# Tuning a minibinder against SixA

The target is the phosphohistidine phosphatase SixA from Reinekea.

Target sequence: MRLYLMRHGEAEFNARDDIQRSLTATGRAAVASKTSFIEPVDRMVVSPYLRALQSSDILIAEGLSVQRRIVDERVTPDCDLQPVIDEVILPDVEVQLIVAHNPLLSRLIHLLCGEQAANIQLDTADLACLTGDFLPGCSSLLWLR

Starting binder sequence: SDFLENINEEDYLELLEIIEVTGKSKVENTSSSKAKKAYYQMADDLFDELHVIYKAAERRRAQ

Here is the predicted structure of the unmutated complex.
């Protein structure tokens, strides 16, 4: 089973409405460039923040096959990891993709992979591929792009 | 520290605005695409970090 984790692309400045910050042209191009590294996705989970929604839209527009996409408020920047592990990530799905934010995603990688990934910090549009059982310390980081 | 742990909405929004104004100025005054990317990355990281800090402070006040 594979779990892909993508941090949304580079976003414009907008202090007054953080949820509605949209991707820059550079951010859109960077996200699009990652599409070829992702196998067909059975389940995609996307944060409700505009920059994450736009990132997922770009992947699909670039040809990523997605069977089911859901928008989930449990993957915003400040969310707890336990609900993500227990309820957002499903145990019997072959390929899952989460499009979300730091610090959530970097903390999730550290929790799942343990010491192997202790110093991983995702930049915008970075894509991580995990395998194994998606429980604390039971995953391996296959690559980061 | 104690300021960030107890940050109110007014101070939070002011810090975000400082980051936005500074970032826009830095991007406007450089032609380097590498430097522009770095300024956007730093701003996005700071927005996310301050968001987490403010939400934690907000939750503590609601208890």
């Amino acid at each position: 089973m594979r779990l892909y984790l993508m941090r949304h692309g580079e976003a414009e400045f907008n202090a007054r409405d953080d949820i509605q910050r949209s991707l820059t042209a550079t951010g859109r191009a960077a996200v699009a460039s990652k599409t070829s590294f992702i196998e067909p996705v059975d389940r995609m989970v996307v944060s409700p923040y505009l920059r994450a929604l736009q990132s997922s839209d770009i992947l699909i527009a670039e040809g990523l096959s997605v069977q089911r996409r859901i928008v989930d408020e449990r993957v915003t920047p400040d969310c707890d990891l336990q609900p993500v592990i227990d309820e957002v990530i499903l145990p019997d799905v072959e390929v899952q993709l989460i499009v979300a934010h730091n610090p959530l995603l970097s903390r999730l990688i550290h929790l799942l992979c343990g010491e192997q990934a202790a110093n991983i910090q995702l930049d915008t549009a970075d894509l991580a591929c995990l395998t194994g059982d998606f429980l604390p310390g039971c995953s391996s980081l296959l690559w980061l792009r | 520290s104690d300021f960030l742990e107890n940050i109110n909405e007014e101070d939070y929004l002011e810090l975000l605005e400082i980051i936005e104004v500074t970032g826009k100025s830095k991007v406007e005054n450089t032609s380097s695409s590498k430097a522009k990317k770095a300024y956007y990355q730093m701003a996005d990281d700071l927005f996310d970090e301050l968001h987490v800090i403010y939400k934690a402070a907000e939750r503590r006040r609601a208890q």

All structures here are computed models, and every effect on binding is a prediction that no experiment has checked.

## 1. G23L/K24N/K55H

Q: On the binder's first helix, G23 grazes target F13 and K24 rests against it. On the second, K55 lies against target D78. What does G23L/K24N/K55H do?

A: Predicted affinity decreases, so the starting sequence remains the working design. L23 and N24 both contact target F13, but H55 hardly reaches target D78. Losing a long, positive side chain beside that acid may outweigh the added packing, though the three changes cannot be separated.

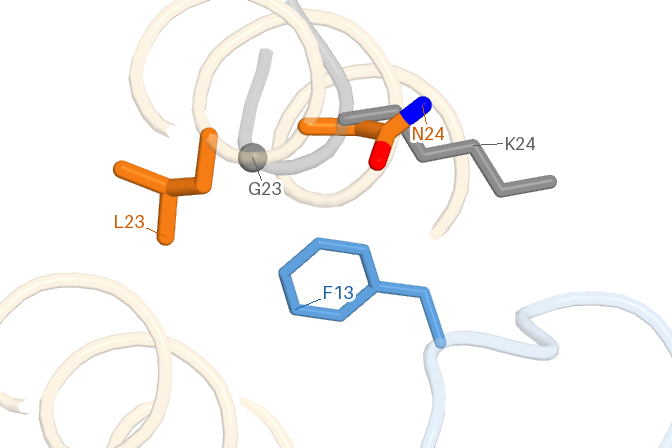
K24N and G23L beside target F13, with old side chains in gray, new ones in orange and target residues in blue. Dashes in these pictures mark polar contacts in a single prediction; the discussion ignores those that don't recur across predictions.

## 2. E9K/E17Q/V21E

Q: In the first helix, binder E9 and V21 make no lasting contact with the target, and E17 only brushes target A15. How does E9K/E17Q/V21E compare?

A: Predicted affinity is higher, and this mutant becomes the working design. K9 and E21 still have no steady partner, and Q17 brushes target A15 as before. The contacts do not explain the gain.

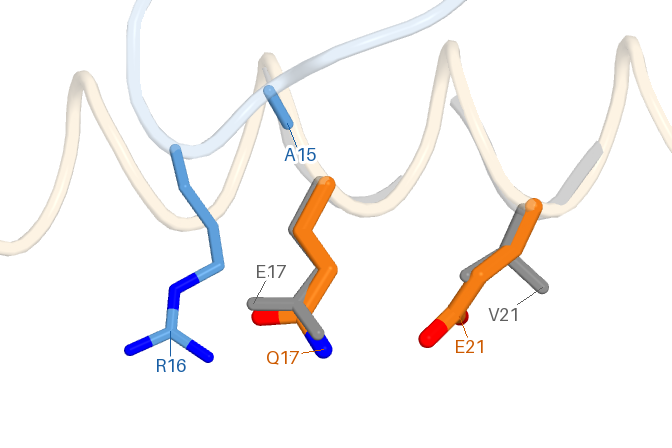
E17Q and V21E, shown with target A15 and R16.

## 3. E20K/Q41N/D48G

Q: Binder E20 hydrogen-bonds to the backbone of target A15. In the second helix, Q41 hydrogen-bonds to target T124, and D48 forms salt bridges with target R7 and R51. What follows from E20K/Q41N/D48G?

A: Predicted affinity decreases sharply. K20 keeps its backbone bond, N41 keeps only the side-chain bond to target T124, and G48 loses both salt bridges. Binder D44 picks up the two arginines but gives up target A11 and T124. One acid probably cannot do the work of two here.

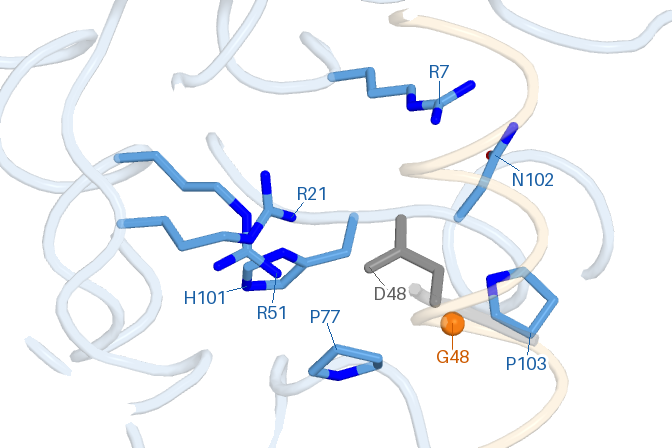
D48G among target R7, R21, R51, N102 and P103.

## 4. Q41M/D44Y/F47H

Q: Along the second helix, binder Q41 bonds to target T124, D44 pairs with target R21 and bonds to the backbone of target A11, and F47 lies against target A15 and R21. How does Q41M/D44Y/F47H fare?

A: It is far inferior by the score, and the model cannot place it reliably. There are no new contacts to read, but a bulky, neutral tyrosine is plausibly a poor substitute for a small acid beside an arginine.

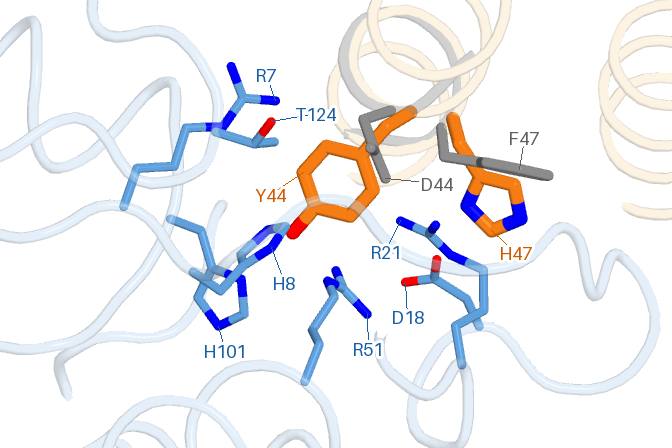
D44Y and F47H overlaid on the working design's pose, near target R7, D18, R21 and T124.

## 5. A43V/D44K/V52F

Q: Binder A43 sits against target F13, D44 pairs with target R21, and V52 touches target P77, D78 and P103. What happens with A43V/D44K/V52F?

A: Predicted affinity is much lower, with no dependable binding position. Lysine puts a positive charge where an acid met an arginine, so repulsion is a likely cause. The larger side chains at 43 and 52 may add crowding.

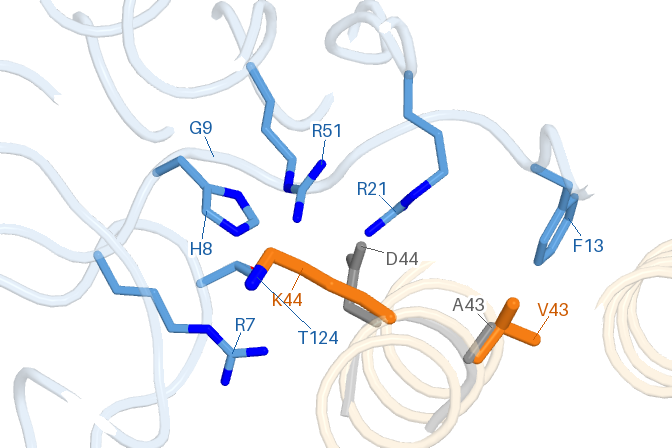
D44K and A43V superimposed on the working design's pose, with target R7, F13, R21 and R51.

## 6. E20D/D45K/K55E

Q: Binder E20 reaches target F13 and A15, D45 forms a salt bridge with target R7, and K55 touches target D78. Where does E20D/D45K/K55E land?

A: Predicted affinity decreases greatly, and the bound arrangement is uncertain. Both charge reversals would bring like charges together, K45 near target R7 and E55 near target D78. The shorter D20 might also struggle to reach the target backbone.

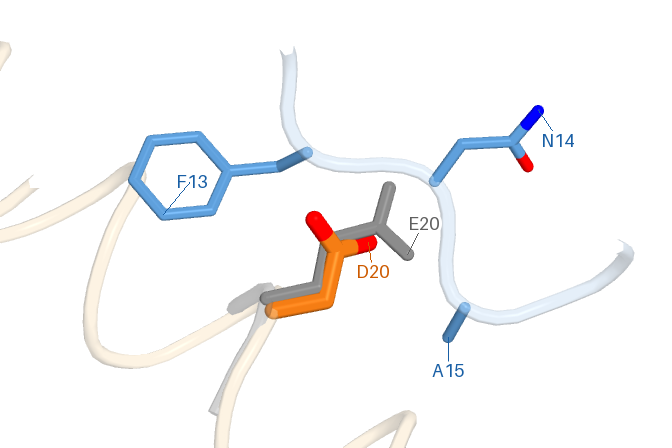
E20D beside target F13, N14 and A15.

## 7. E20S/K37Y/D45R

Q: Binder E20 bonds to the backbone of target A15, K37 in the second helix skims target E10, and D45 pairs with target R7. What is the effect of E20S/K37Y/D45R?

A: The mutant is far inferior by the score. S20 bonds to the backbone of target F13 instead, Y37 makes only glancing contacts, and R45 scarcely meets target R7. Both mutants with a positive residue at 45 do badly, which suggests that the acid matters, though neither isolates it.

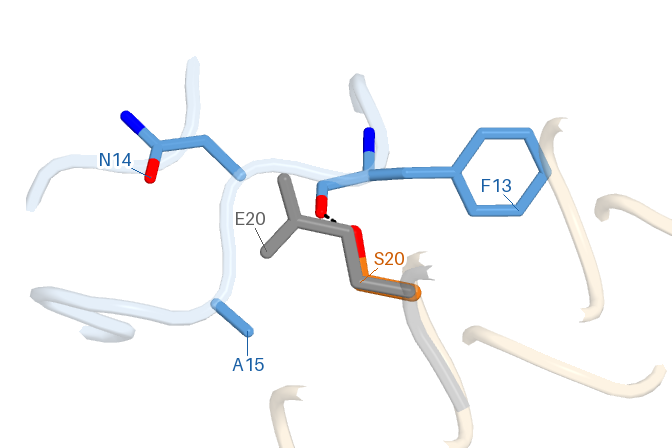
E20S with target F13, N14 and A15.

## 8. A43G/F47H/D48K

Q: Binder A43 contacts target F13, F47 contacts target A15 and R21, and D48 bridges target R7 and R51. What comes of A43G/F47H/D48K?

A: Predicted affinity is far lower, and no trustworthy pose emerges. K48 would face two arginines that probably repel it. Glycine at 43 also removes a packing methyl group and tends to loosen a helix.

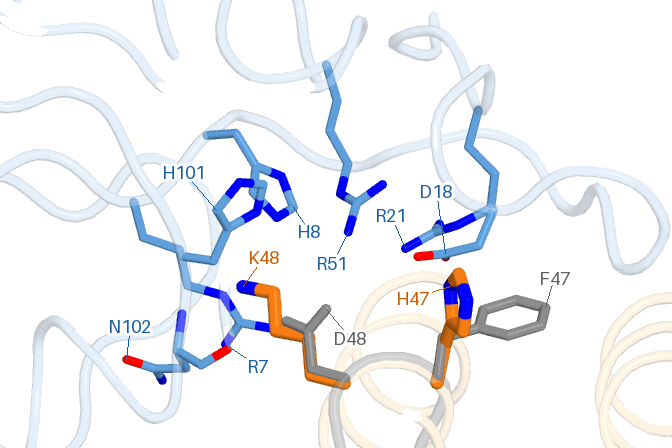
D48K and F47H placed on the working design's pose, near target R7, D18, R21 and R51.

## 9. K24A/V27I/F47E

Q: Binder K24 and V27 both lean on target F13 from the first helix, while F47 covers target A15 and R21. How does the design respond to K24A/V27I/F47E?

A: Predicted affinity decreases steeply, and the binder's placement is unresolved. Glutamate removes a broad aromatic surface and would add negative charge near target D18. That is a plausible cause, although altered packing around target F13 could contribute.

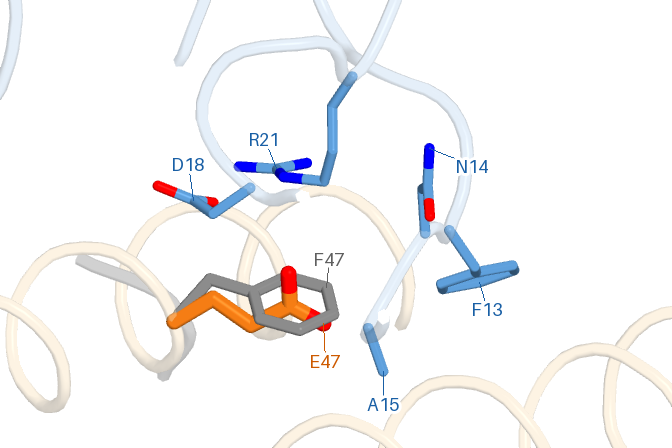
F47E overlaid on the working design's pose, with target F13, A15, D18 and R21.

## 10. Q17H/K24R/A43Q

Q: Binder Q17 lightly touches target A15, and K24 and A43 meet target F13 from different helices. What does Q17H/K24R/A43Q bring?

A: Predicted affinity is much lower. Without a reliable model of the complex, contacts cannot tell us why. One possibility is that the space beside target F13 fits alanine at 43 but cannot take a longer, polar glutamine.

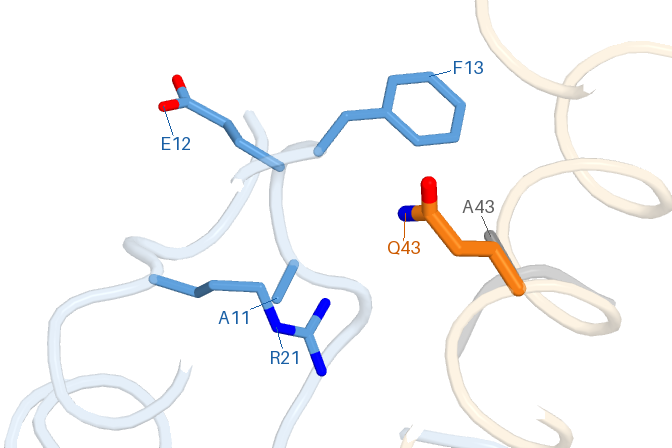
A43Q near target A11, E12, F13 and R21.

## 11. Y40F/A43F/F47Y

Q: In the second helix, binder Y40 lies across target E10, F13 and T24, A43 touches target F13, and F47 touches target A15 and R21. What about Y40F/A43F/F47Y?

A: It is inferior by the score. F40 and F43 keep the same partners, while Y47 leaves target A15 to contact target F13 and bond to its backbone. Binder L16 also loses target A15. The extra bulk at 43 may shift the fit against this target loop.

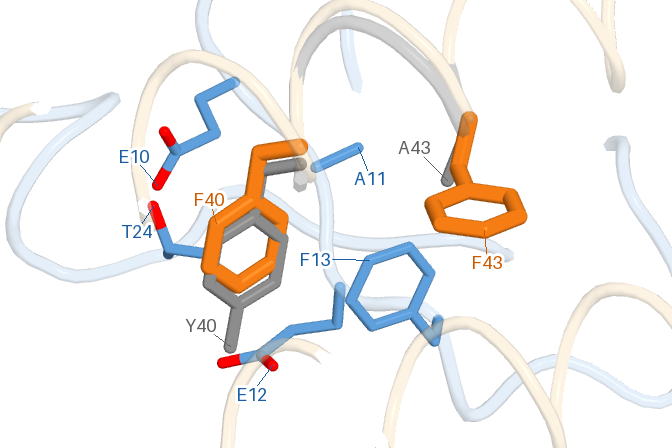
Y40F and A43F with target E10, F13 and T24.

## 12. D11E/L16A/Q17E

Q: In the first helix, binder D11 has no steady partner, L16 rests on target A15, and Q17 just grazes that same alanine. How does D11E/L16A/Q17E turn out?

A: Predicted affinity increases, and all three changes enter the working design. A16 and the restored E17 both sit against target A15, E11 stays out of contact, and binder H51 loses its contact with target D78. A smaller residue at 16 may let the helix settle against the target loop, but no single change can take the credit.

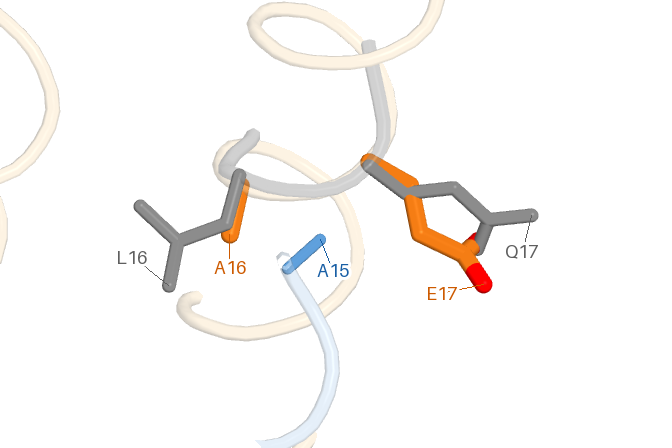
L16A and Q17E beside target A15.

## 13. A16L/Y40W/K55R

Q: Binder A16 now touches target A15, Y40 spans target E10, F13 and T24, and K55 meets target D78. What results from A16L/Y40W/K55R?

A: Predicted affinity is far lower. L16 still touches target A15, W40 adds target A11 and E12, and salt bridges appear from binder R55 to target D78 and from binder E17 to target R16. These extra contacts do not account for the loss, though the larger residues at 16 and 40 may strain the fit.

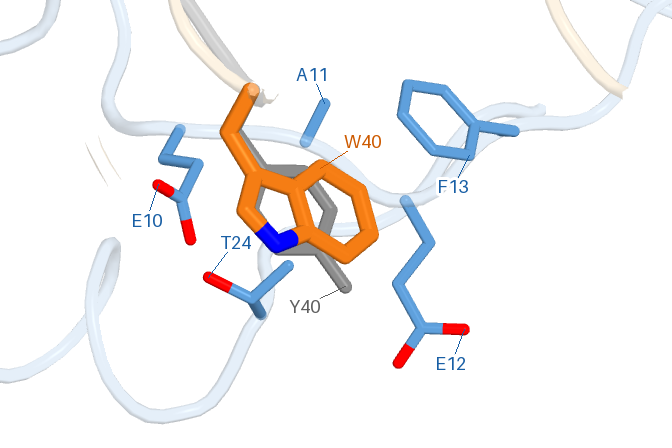
Y40W against target E10, A11, E12, F13 and T24.

## 14. K9E/F47Y/H51L

Q: Binder K9 has no lasting contact, F47 touches target F13, A15 and R21, and H51 in the second helix hydrogen-bonds to target Y49. Where does K9E/F47Y/H51L stand?

A: Predicted affinity is essentially unchanged, and the working design is kept. Y47 retains target F13 and R21 and bonds to the backbone of target N14. L51 loses the hydrogen bond but lies against target Y49 and P77. Both positions seem to tolerate these replacements, unless opposing effects cancel.

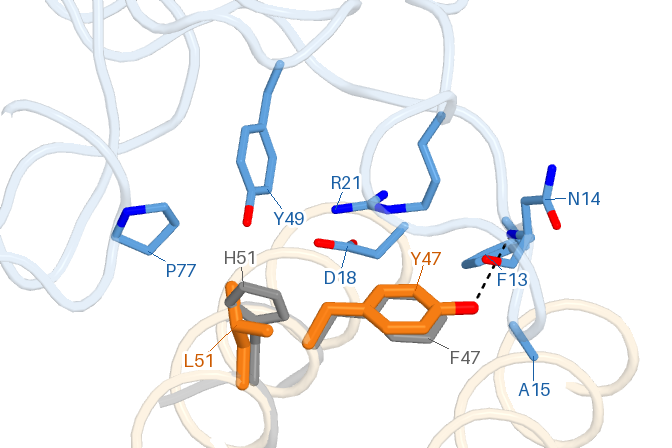
F47Y and H51L with target F13, N14, R21, Y49 and P77.

## 15. A16S/F47H/D48Y

Q: Binder A16 and F47 share target A15, and D48 pairs with target R7 and R51 while lying near the like-charged target D18. What does A16S/F47H/D48Y do?

A: The mutant is far inferior by the score and has no well-defined pose. Any relief from repulsion by target D18 is probably outweighed by the loss of two salt bridges. Glycine, lysine and tyrosine at 48 have each accompanied a large loss.

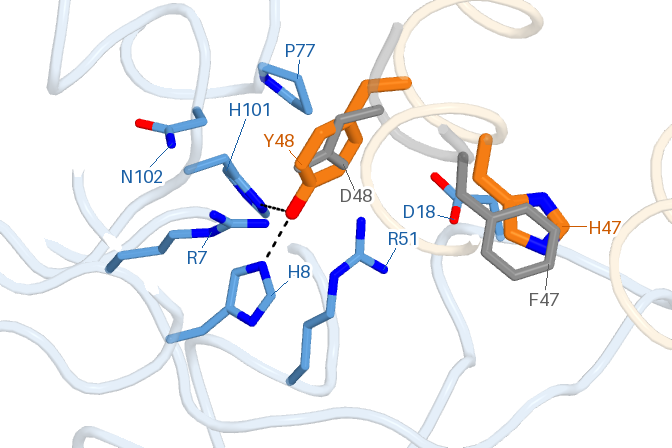
D48Y and F47H near target R7, D18, R51 and N102.

## 16. E20W/D44S/F47V

Q: Binder E20 bonds to the backbone of target A15, D44 engages target A11, R21 and T124, and F47 covers target F13, A15 and R21. How does E20W/D44S/F47V compare?

A: Predicted affinity decreases by a wide margin. W20 and V47 contact only target F13, and S44 hardly reaches target R21. Binder Y12 and L13 take over target A15, while binder K24 and Y40 lose target F13. The interface appears to shift once the salt bridge and the ring at 47 are gone.

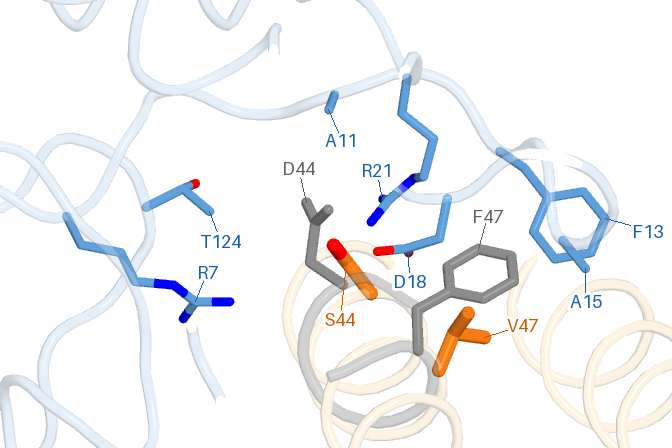
D44S and F47V with target A11, F13, A15, R21 and T124.

## 17. A16V/F47R/R61K

Q: Binder A16 meets target A15, F47 lies on target F13, A15 and R21, and R61, near the end of the second helix, has no steady partner. What happens with A16V/F47R/R61K?

A: Predicted affinity is lower. V16 keeps its contact and K61 remains free. R47 bonds to the backbone of target N14 and A15 and pairs with target D18, but it also comes close to target R21. That repulsion, along with binder D44 losing target A11 and T124, may outweigh the new bonds.

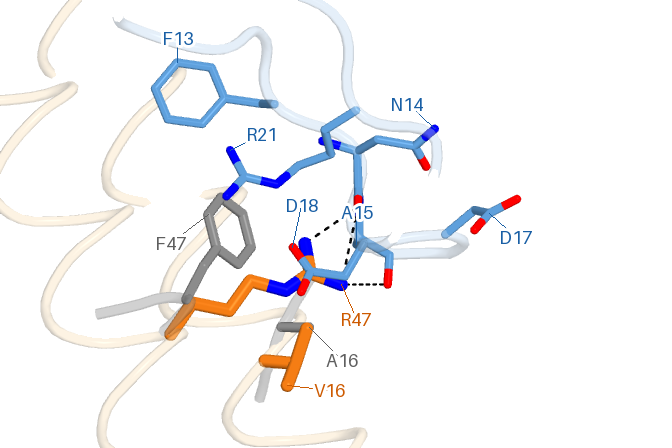
F47R and A16V beside target N14, A15, D18 and R21.

## What this target wants

The best design is mutant 12, which is far superior to the start by the score. It carries E9K/D11E/L16A/V21E, with position 17 back at its original glutamate.

Final binder sequence: SDFLENINKEEYLELAEIIEETGKSKVENTSSSKAKKAYYQMADDLFDELHVIYKAAERRRAQ

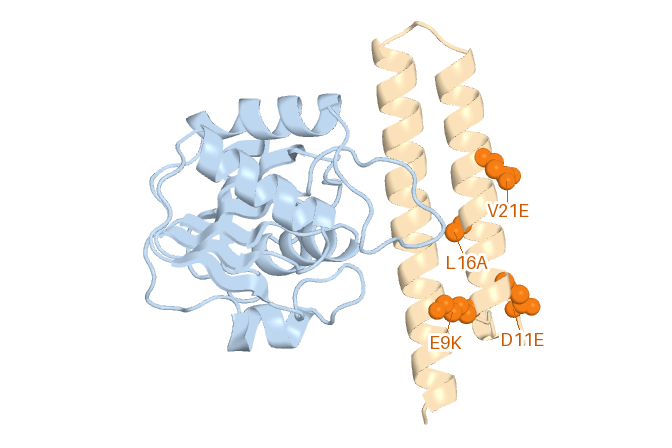
The final complex, with the target in pale blue, the binder in pale orange and side chains that differ from the start as orange spheres.

Because every mutant combines three changes, preferences at single positions are inferences. The predictions most clearly favor aspartates at binder positions 44, 45 and 48, facing the positive cluster of target R7, R21 and R51. Every mutant that replaces one of them suffers a large loss in predicted affinity.

They also favor a snug fit around target F13 and A15. The binder supplies it with small alanines at 16 and 43, aromatic rings at 40 and 47, packing from K24 and V27, and a hydrogen bond from E20 to the target backbone. Tyrosine seems acceptable at 47, as does leucine at 51. Elsewhere, the best design keeps polar Q41 bonded to target T124, compact V52 against target P77 and P103, and positive K55 and R59 beside target D78.

The predictions argue against neutral or positive residues in place of the three aspartates, tryptophan at 40, replacements for alanine at 43, and histidine, valine or a charged residue at 47. Extra contacts alone do not ensure higher predicted affinity: both gains come from changes at the edge of the interface or away from it that leave the central residues in place.